Substitutions in an antibody Fv against an HTH iclR-type domain-containing protein

The target is an HTH iclR-type domain-containing protein: MTACHRNTQLSVQIRQILETVPESALPMTYQQLAEALALEPPRTIQRVALTLEELMREDAEQGRPFIAALVVSRQGEGLPAMGFFDLAVELERFPSDPAQYAEAYLAEFRQAMAQRG

The starting Fv, numbered sequentially along each chain: VH: QVQLVESGGGVVRPGRSLRLSCAASGFDLSYYPMNWVRQAPGKGLEWVAYIKKDGITKYYRDSVKGRFTISRDDSKNTLYLQMNSLRTEDTAVYYCARDAASPGDDDDAPNQISVWGLGTTVTVSS VL: DIVMTQSPLSLSVTPGEPASISCRSSQSLSESEELKYLDWYLQKPGHSPQLLIYLASRRASGVPDRFSGSGSGTEYTLKISRVEAEDVGVYYCMQNLQFPRTFGQGTKLEIK

Backbone model:
């Protein structure tokens, strides 16, 4: 509830939320996730997104689908923010051609959803 | 290939103006907050200005506030720095610099500077 | 303004040996265990700066794993486990917590 009083890392809390919310609540927006974490200003969206990038590195290292694929931009037509794609390309998980991002993302989203089960 | 190339530097007298341009290639400028960072001869790095993706929200170091204007034209993939009332203290190499993409729905806070331009030299001397 | 102080300002290292550069901030840069708003840059001679480390400990793309960052609060450290000739240049820390963004004064690394 009060995230700042727990010693649980933000990354662990985010993973727990995304693994346990009903399928009908996914994808979540960055704002919705910040609200679910009860984050207080400042930098709430940035803190969520930067922590999601930490999770992407963990997932890539372990060969797992990106759990961050379950979080999308309110403005991005059902896609994550550009930082997700920049990092996915850096981690050699996505093609570098932006024209291919939406297709790669959809496949990743489906894998991340399936991994929840 | 992601690249930033600055132009418009030169030698001018104090009180004059210069306009720097920064041409971005290999990526769409509209997704990234942008900066100008300068380095005086033999000195360290000094942040100058920042502009959000919206093209409206801008921040400046105090010593250039009111004299310098950062702007962007995303349709031309170009960043600008208008420098008015130049002083000898403004003498430096000026770097165009791209922040990492906004990690969410807004960019209220700075991110790491992930891409740096080649730099353009501005010399202000009498 | 957050003042960033680096030490040492100059460092001469035998190839293959470790190096350590400290950066101290005038106020805490830590928001949580995961979020520490301190970046490291390297400027090689004759070149533009390049990002090495962000969020205190995360290596940027293409940066060798001999580079590592650590720290919290007001104290941060960049370590190079085995210095190579291509590591020569000036290292800068920068705080990324608030505007104006501010750099340390730089640490020049040279090879003995």
């Amino acid at each position: 509830m009060t995230a700042c009083h727990r010693n649980t890392q933000l990354s662990v809390q985010i993973r727990q939320i995304l693994e346990t919310v009903p399928e009908s609540a996914l994808p979540m927006t960055y704002q919705q996730l910040a609200e679910a974490l009860a984050l207080e200003p400042p930098r709430t969206i940035q803190r969520v997104a930067l922590t999601l990038e930490e999770l992407m590195r963990e997932d890539a290292e372990q060969g797992r689908p990106f759990i961050a694929a379950l979080v999308v931009s309110r403005q991005g037509e059902g896609l994550p923010a550009m930082g997700f794609f920049d990092l996915a390309v850096e981690l050699e998980r996505f093609p570098s051609d932006p024209a291919q991002y939406a297709e790669a993302y959809l496949a990743e989203f489906r894998q991340a959803m399936a991994q929840r089960g | 290939q992601v690249q930033l190339v600055e132009s418009g530097g030169g030698v001018v007298r104090p009180g004059r103006s210069l306009r720097l341009s920064c041409a971005a290639s290999g990526f769409d400028l509209s997704y990234y907050p942008m900066n100008w960072v300068r380095q005086a001869p033999g000195k360290g790095l000094e942040w100058v200005a920042y502009i959000k993706k919206d093209g409206i929200t801008k921040y400046y170091r105090d010593s250039v506030k009111g004299r310098f204007t950062i702007s962007r034209d995303d349709s031309k993939n170009t960043l600008y720095l208008q420098m008015n009332s130049l002083r000898t203290e403004d003498t430096a190499v000026y770097y165009c610099a791209r922040d990492a993409a906004s990690p969410g729905d807004d960019d209220d806070a700075p991110n790491q500077i992930s891409v740096w331009g080649l730099g353009t030299t501005v010399t202000v001397s009498s | 303004d957050i003042v960033m102080t680096q030490s040492p300002l100059s460092l001469s290292v035998t190839p293959g040996e470790p190096a350590s550069i400290s950066c101290r901030s005038s106020q805490s840069l830590s928001e949580s265990e995961e979020l520490k708003y301190l970046d490291w840059y390297l400027q090689k001679p004759g070149h533009s700066p390049q990002l090495l480390i962000y969020l205190a400990s995360r290596r940027a793309s293409g940066v060798p794993d001999r580079f590592s960052g650590s720290g919290s609060g007001t104290e941060y450290t960049l370590k190079i486990s085995r210095v190579e000739a291509e590591d020569v240049g000036v290292y800068y820390c920068m705080q990324n917590l608030q505007f104006p963004r501010t750099f340390g004064q730089g640490t020049k690394l040279e090879i003995k």

Every structure and every effect on binding here is computed, not measured.

1. Problem: Heavy-chain A101 rests against target M82. Is A101I a substitution we would regret ordering? Solution: Probably; predicted binding gets worse, and the starting design remains our template. No reliable pose emerges, so contacts cannot explain the loss.

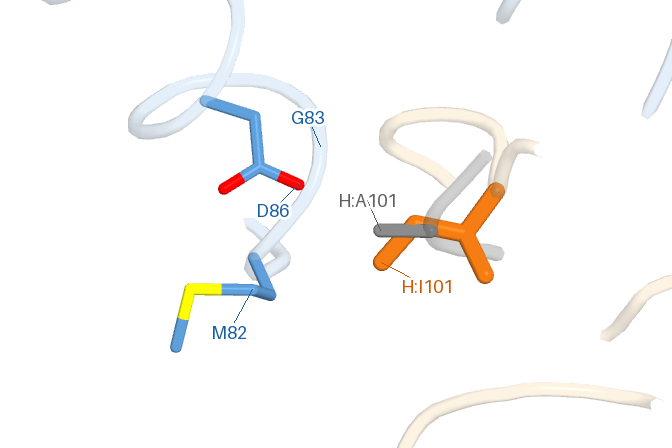
Heavy-chain A101I with target M82, G83 and D86, showing the old side chain in gray, the new in orange and target residues in blue. Here and below, any dashes link polar atoms that lie close in one sampled model; some don't hold up in repeat predictions, and the text doesn't count them.

2. Problem: Heavy-chain D105 lies against target S73 and R74, hydrogen bonding to S73 and the R74 backbone. Does D105H reduce the hold on the target? Solution: No, the predicted hold is about the same, and the template stays. Histidine bonds to target Q75 instead, while heavy-chain P103 gains contact with target Y30, so the gains may offset the losses.

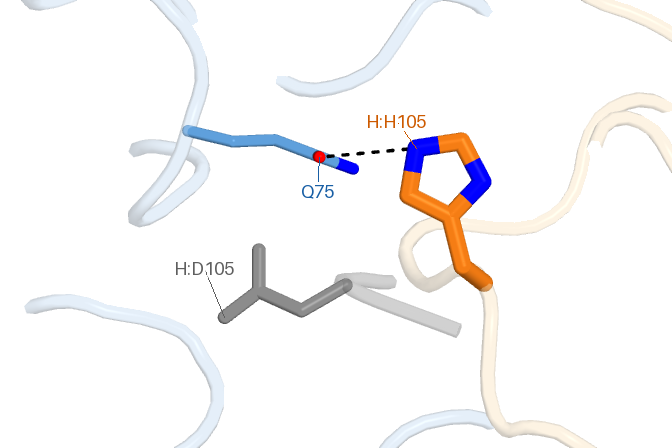
Heavy-chain D105H with target Q75, the old binder laid onto the new pose.

3. Problem: Heavy-chain S102 only grazes target A81, M82 and G83. With S102I, would the antibody hold more firmly? Solution: Yes, it is predicted to, and S102I enters the template. Isoleucine merely brushes target Q46, but neighboring heavy-chain P103 now meets target Y30 and A81. The benefit may come indirectly, from how the loop sits.

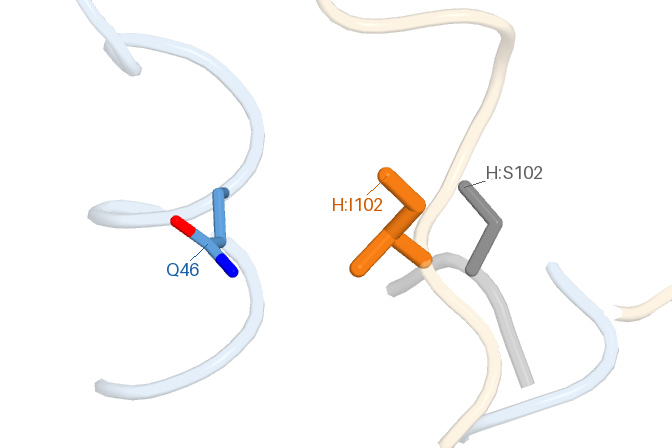
Heavy-chain S102I with target Q46.

4. Problem: Heavy-chain Y31 leans on target M82. Would we regret ordering Y31G? Solution: Probably; modelled binding weakens, and the template keeps tyrosine. Glycine makes no lasting contact with the target. New contacts elsewhere, including heavy-chain D107 with target R43 and I45, apparently cannot replace a ring against the nonpolar methionine.

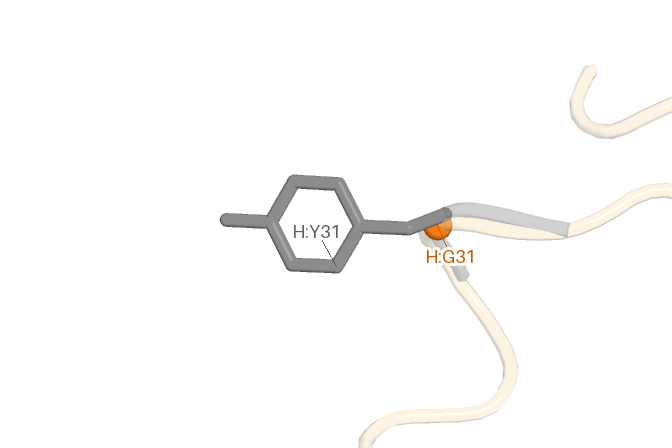
Heavy-chain Y31G, the old binder laid onto the new pose, with no target residue near enough to draw.

5. Problem: Heavy-chain P103, in CDR-H3, touches target Y30, I45, A49 and A81. May I ask whether P103L loosens the hold? Solution: No, the predicted hold becomes firmer, and P103L joins the template. The pose shifts, and leucine settles among target helix residues L52, E53, G83 and F84. Heavy-chain I102 gains a backbone-to-backbone hydrogen bond with target G83, and heavy-chain D105 bonds to target S73, although the light chain gives up contacts with target R43, R47 and R57. Longer reach and a backbone freed from the proline ring plausibly let the loop fit better.

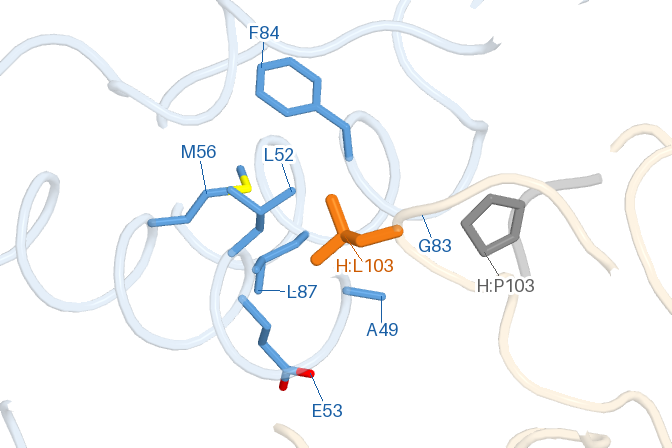
Heavy-chain P103L with target A49, L52, E53, M56, G83, F84 and L87, the old binder laid onto the new pose.

6. Problem: Heavy-chain I102 touches target A49 and shares a backbone hydrogen bond with target G83, while heavy-chain Q112 has no stable target contact. With I102S and Q112R together, would the antibody hold more firmly? Solution: Yes, by prediction, and both pass into the template. The restored serine keeps the backbone bond, and heavy-chain L103 gains one to target Y30. Arginine forms a salt bridge with target E53, despite the positive target R57 nearby. That bridge is a plausible cause, but this step cannot separate the substitutions.

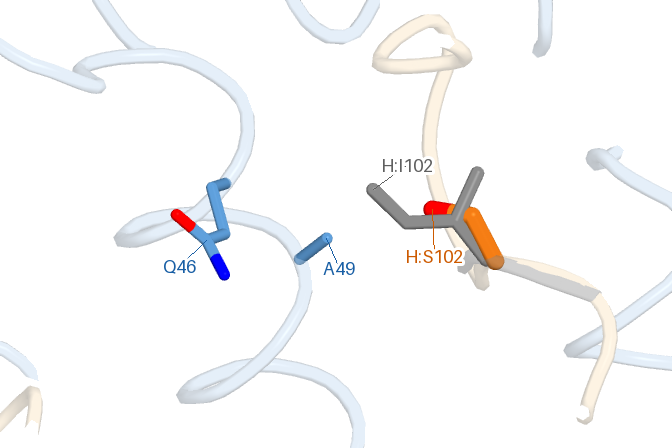
Heavy-chain I102S with target Q46 and A49.

7. Problem: Heavy-chain Y31 still lies against target M82. Is Y31V an order we would regret? Solution: Probably; computed binding worsens, and the template is unchanged. Valine also touches M82, while heavy-chain A109 loses target Q46. Since glycine and valine both fall short, the broad face of tyrosine may be what matters.

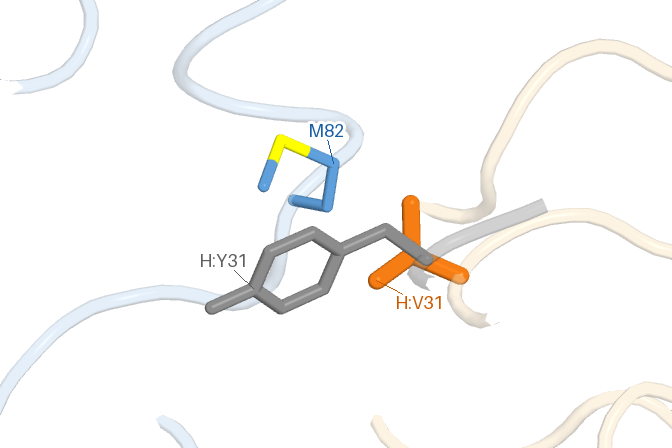
Heavy-chain Y31V with target M82.

8. Problem: Heavy-chain R112 pairs with target E53, close to target R57. Does R112N reduce the hold? Solution: Yes, the predicted hold is reduced, so the template keeps arginine. Asparagine finds no steady partner, and light-chain Y54 loses its hydrogen bond to target R57. This suggests that a long, positive side chain reaching E53 is worth the nearby like charge.

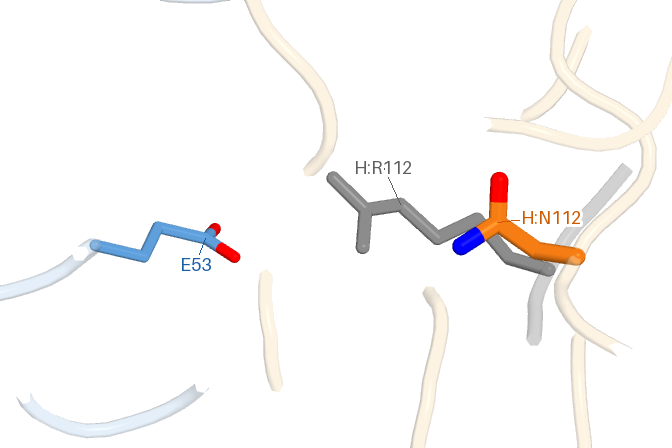
Heavy-chain R112N with target E53.

9. Problem: Light-chain S61 touches target E90 and hydrogen bonds to it. Would S61K give a firmer hold? Solution: No, the modelled hold is about as firm as before, and the template stays. Lysine lies against E90 with neither the hydrogen bond nor a salt bridge. Opposite charges placed close together do not necessarily pair.

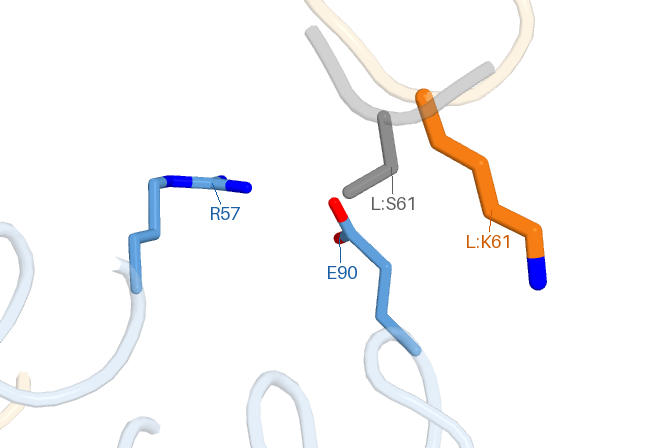
Light-chain S61K with target R57 and E90.

10. Problem: Heavy-chain Y32, in CDR-H1, sits against target D86 and hydrogen bonds to it. Would we be sorry to order Y32F? Solution: Probably; predicted binding declines, and the template keeps tyrosine. Phenylalanine preserves the contact but lacks the hydroxyl that bonds to the carboxylate. That likely explains the loss, even though the heavy-chain A101 backbone picks up a bond to D86.

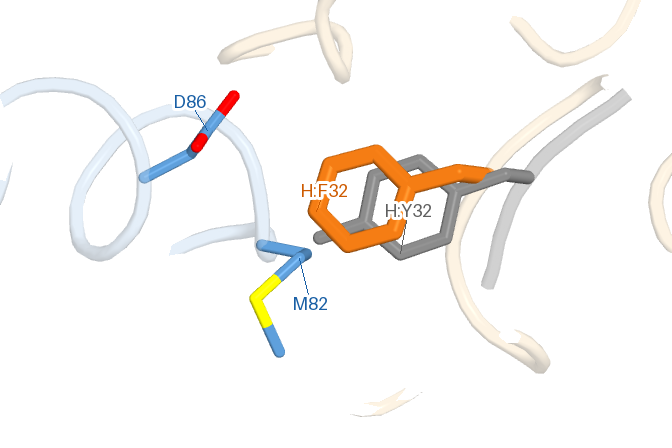
Heavy-chain Y32F with target M82 and D86.

11. Problem: Light-chain Y54, a framework residue, rests on target E53 and hydrogen bonds to both it and target R57. Does Y54H weaken the hold? Solution: No, the computed hold is essentially unaffected, and the template stays. Histidine only skims target L50 and E53. Gains elsewhere, such as heavy-chain L103 against target Y30, may compensate, though other contacts are lost too.

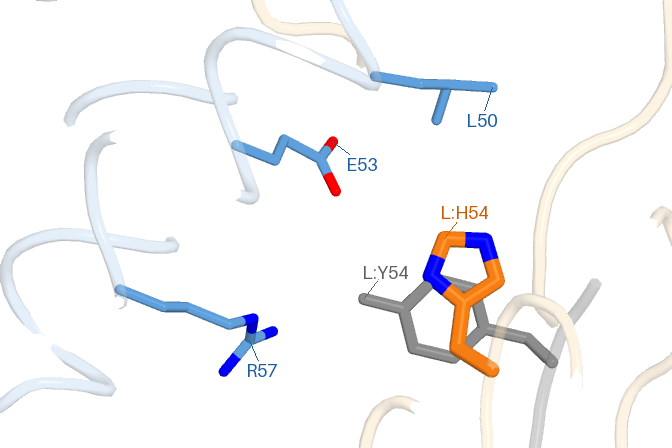
Light-chain Y54H with target L50, E53 and R57.

12. Problem: Heavy-chain L103 contacts target A49, L52, E53, G83 and F84, and its backbone bonds to target Y30. Light-chain R58 forms salt bridges with target E53 and E54 and bonds to the target L50 backbone. With heavy-chain L103N and light-chain R58M, would the antibody hold more firmly? Solution: No, it is predicted to hold about as firmly, and neither enters the template. Asparagine retains target A49, E53, G83 and F84, while methionine lies against target R57. The loop may tolerate a polar residue of similar size, although one substitution could mask the other.

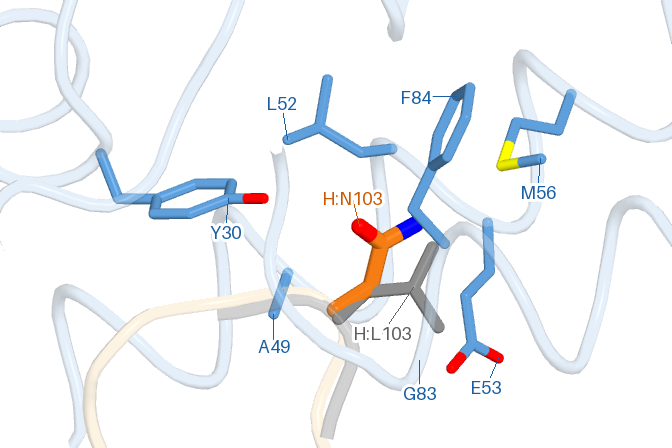
Heavy-chain L103N with target Y30, A49, L52, E53, M56, G83 and F84.

13. Problem: Heavy-chain P110 scarcely reaches target R43 and Q46. Would we regret ordering P110F? Solution: Not really; expected binding is about the same, and the template stays. Phenylalanine only brushes Q46, so the larger ring seems to find little surface to cover.

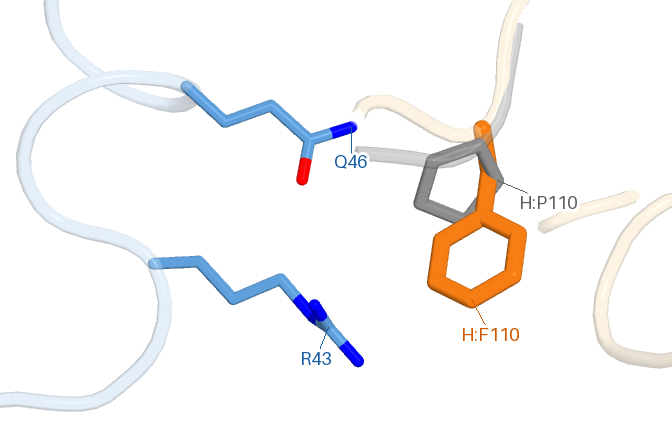
Heavy-chain P110F with target R43 and Q46.

14. Problem: Heavy-chain Y32 hydrogen bonds to target D86, and light-chain Y37 to target R43 and Q46. Do heavy-chain Y32W and light-chain Y37D together reduce the hold? Solution: Yes, the predicted hold is reduced, and the template keeps both tyrosines. Tryptophan touches target M82 and D86 without the hydrogen bond, while aspartate forms a salt bridge with target R43 but loses Q46. The missing D86 bond echoes Y32F, though either substitution could be responsible.

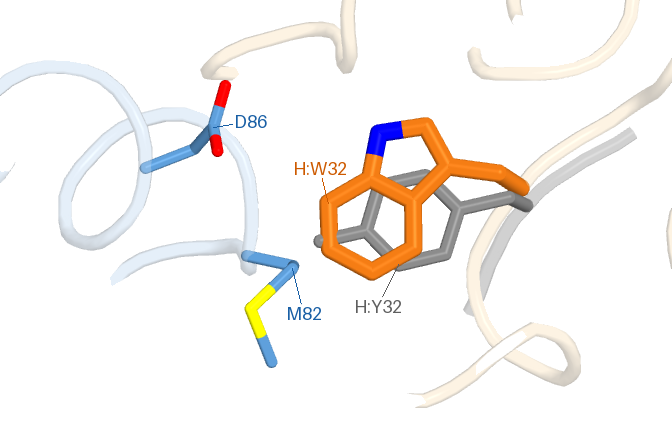
Heavy-chain Y32W with target M82 and D86.

15. Problem: Heavy-chain L103 sits among target A49, L52, E53, G83 and F84 and bonds to target Y30. Heavy-chain D105 touches Y30 and bonds to target S73 and the R74 backbone. Would L103I with D105L hold more firmly? Solution: No, less firmly by prediction, and the template stands. Isoleucine loses target A49 and the Y30 bond, while the new leucine trades the aspartate's contacts for target I45. Lost hydrogen bonds or the branching of isoleucine may unsettle the loop, but their effects cannot be separated here.

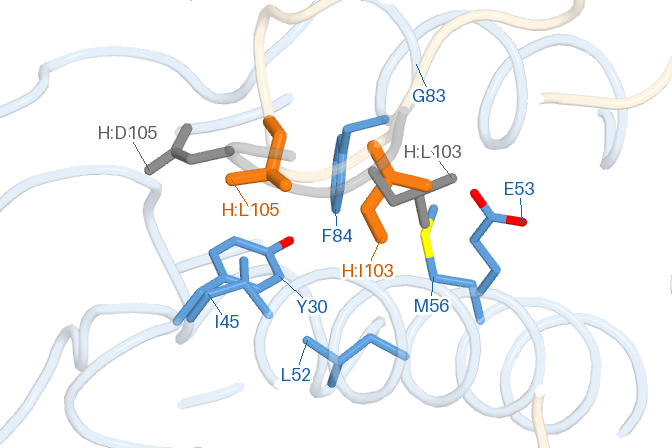
Heavy-chain L103I and D105L with target Y30, I45, L52, E53, M56, G83 and F84.

The best design is the template from step 6, which differs from the start by heavy-chain P103L and Q112R. Its interface is modelled with confidence, and its predicted binding is far better than that of the starting Fv.

Its sequence: VH: QVQLVESGGGVVRPGRSLRLSCAASGFDLSYYPMNWVRQAPGKGLEWVAYIKKDGITKYYRDSVKGRFTISRDDSKNTLYLQMNSLRTEDTAVYYCARDAASLGDDDDAPNRISVWGLGTTVTVSS VL: DIVMTQSPLSLSVTPGEPASISCRSSQSLSESEELKYLDWYLQKPGHSPQLLIYLASRRASGVPDRFSGSGSGTEYTLKISRVEAEDVGVYYCMQNLQFPRTFGQGTKLEIK

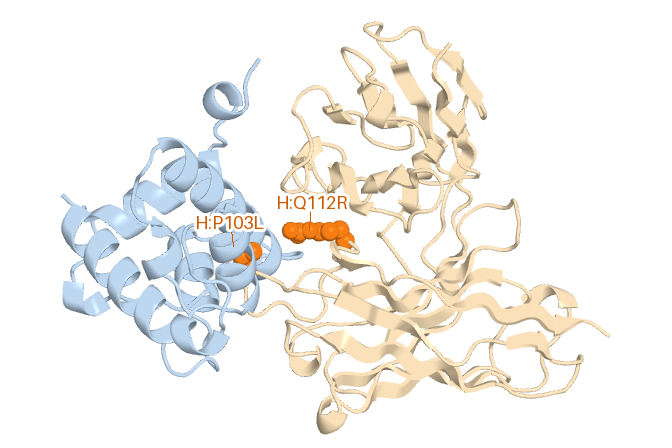
The whole final complex, with the target in pale blue, the antibody in pale orange and the side chains that differ from the start as orange spheres.

What, then, does this target want? The predictions favor a CDR-H3 that places heavy-chain 103 against target A49, L52, E53, G83 and F84, with backbone hydrogen bonds to target Y30 and G83. Leucine serves better than proline there, though asparagine is tolerated alongside light-chain R58M. They also favor arginine at heavy-chain 112 for target E53, a broad ring at heavy-chain 31 for target M82, and the tyrosine hydroxyl at heavy-chain 32 for target D86.

Heavy-chain 110 and light-chain 54 and 61 accept the substitutions tried without predicted gain, as heavy-chain 105 accepts histidine in the starting design. The predictions argue against shrinking heavy-chain 31, removing the hydroxyl at heavy-chain 32 or the charge at heavy-chain 112, and, at least in the starting design, placing isoleucine at heavy-chain 101. They also disfavor heavy-chain L103I paired with D105L, and heavy-chain Y32W paired with light-chain Y37D.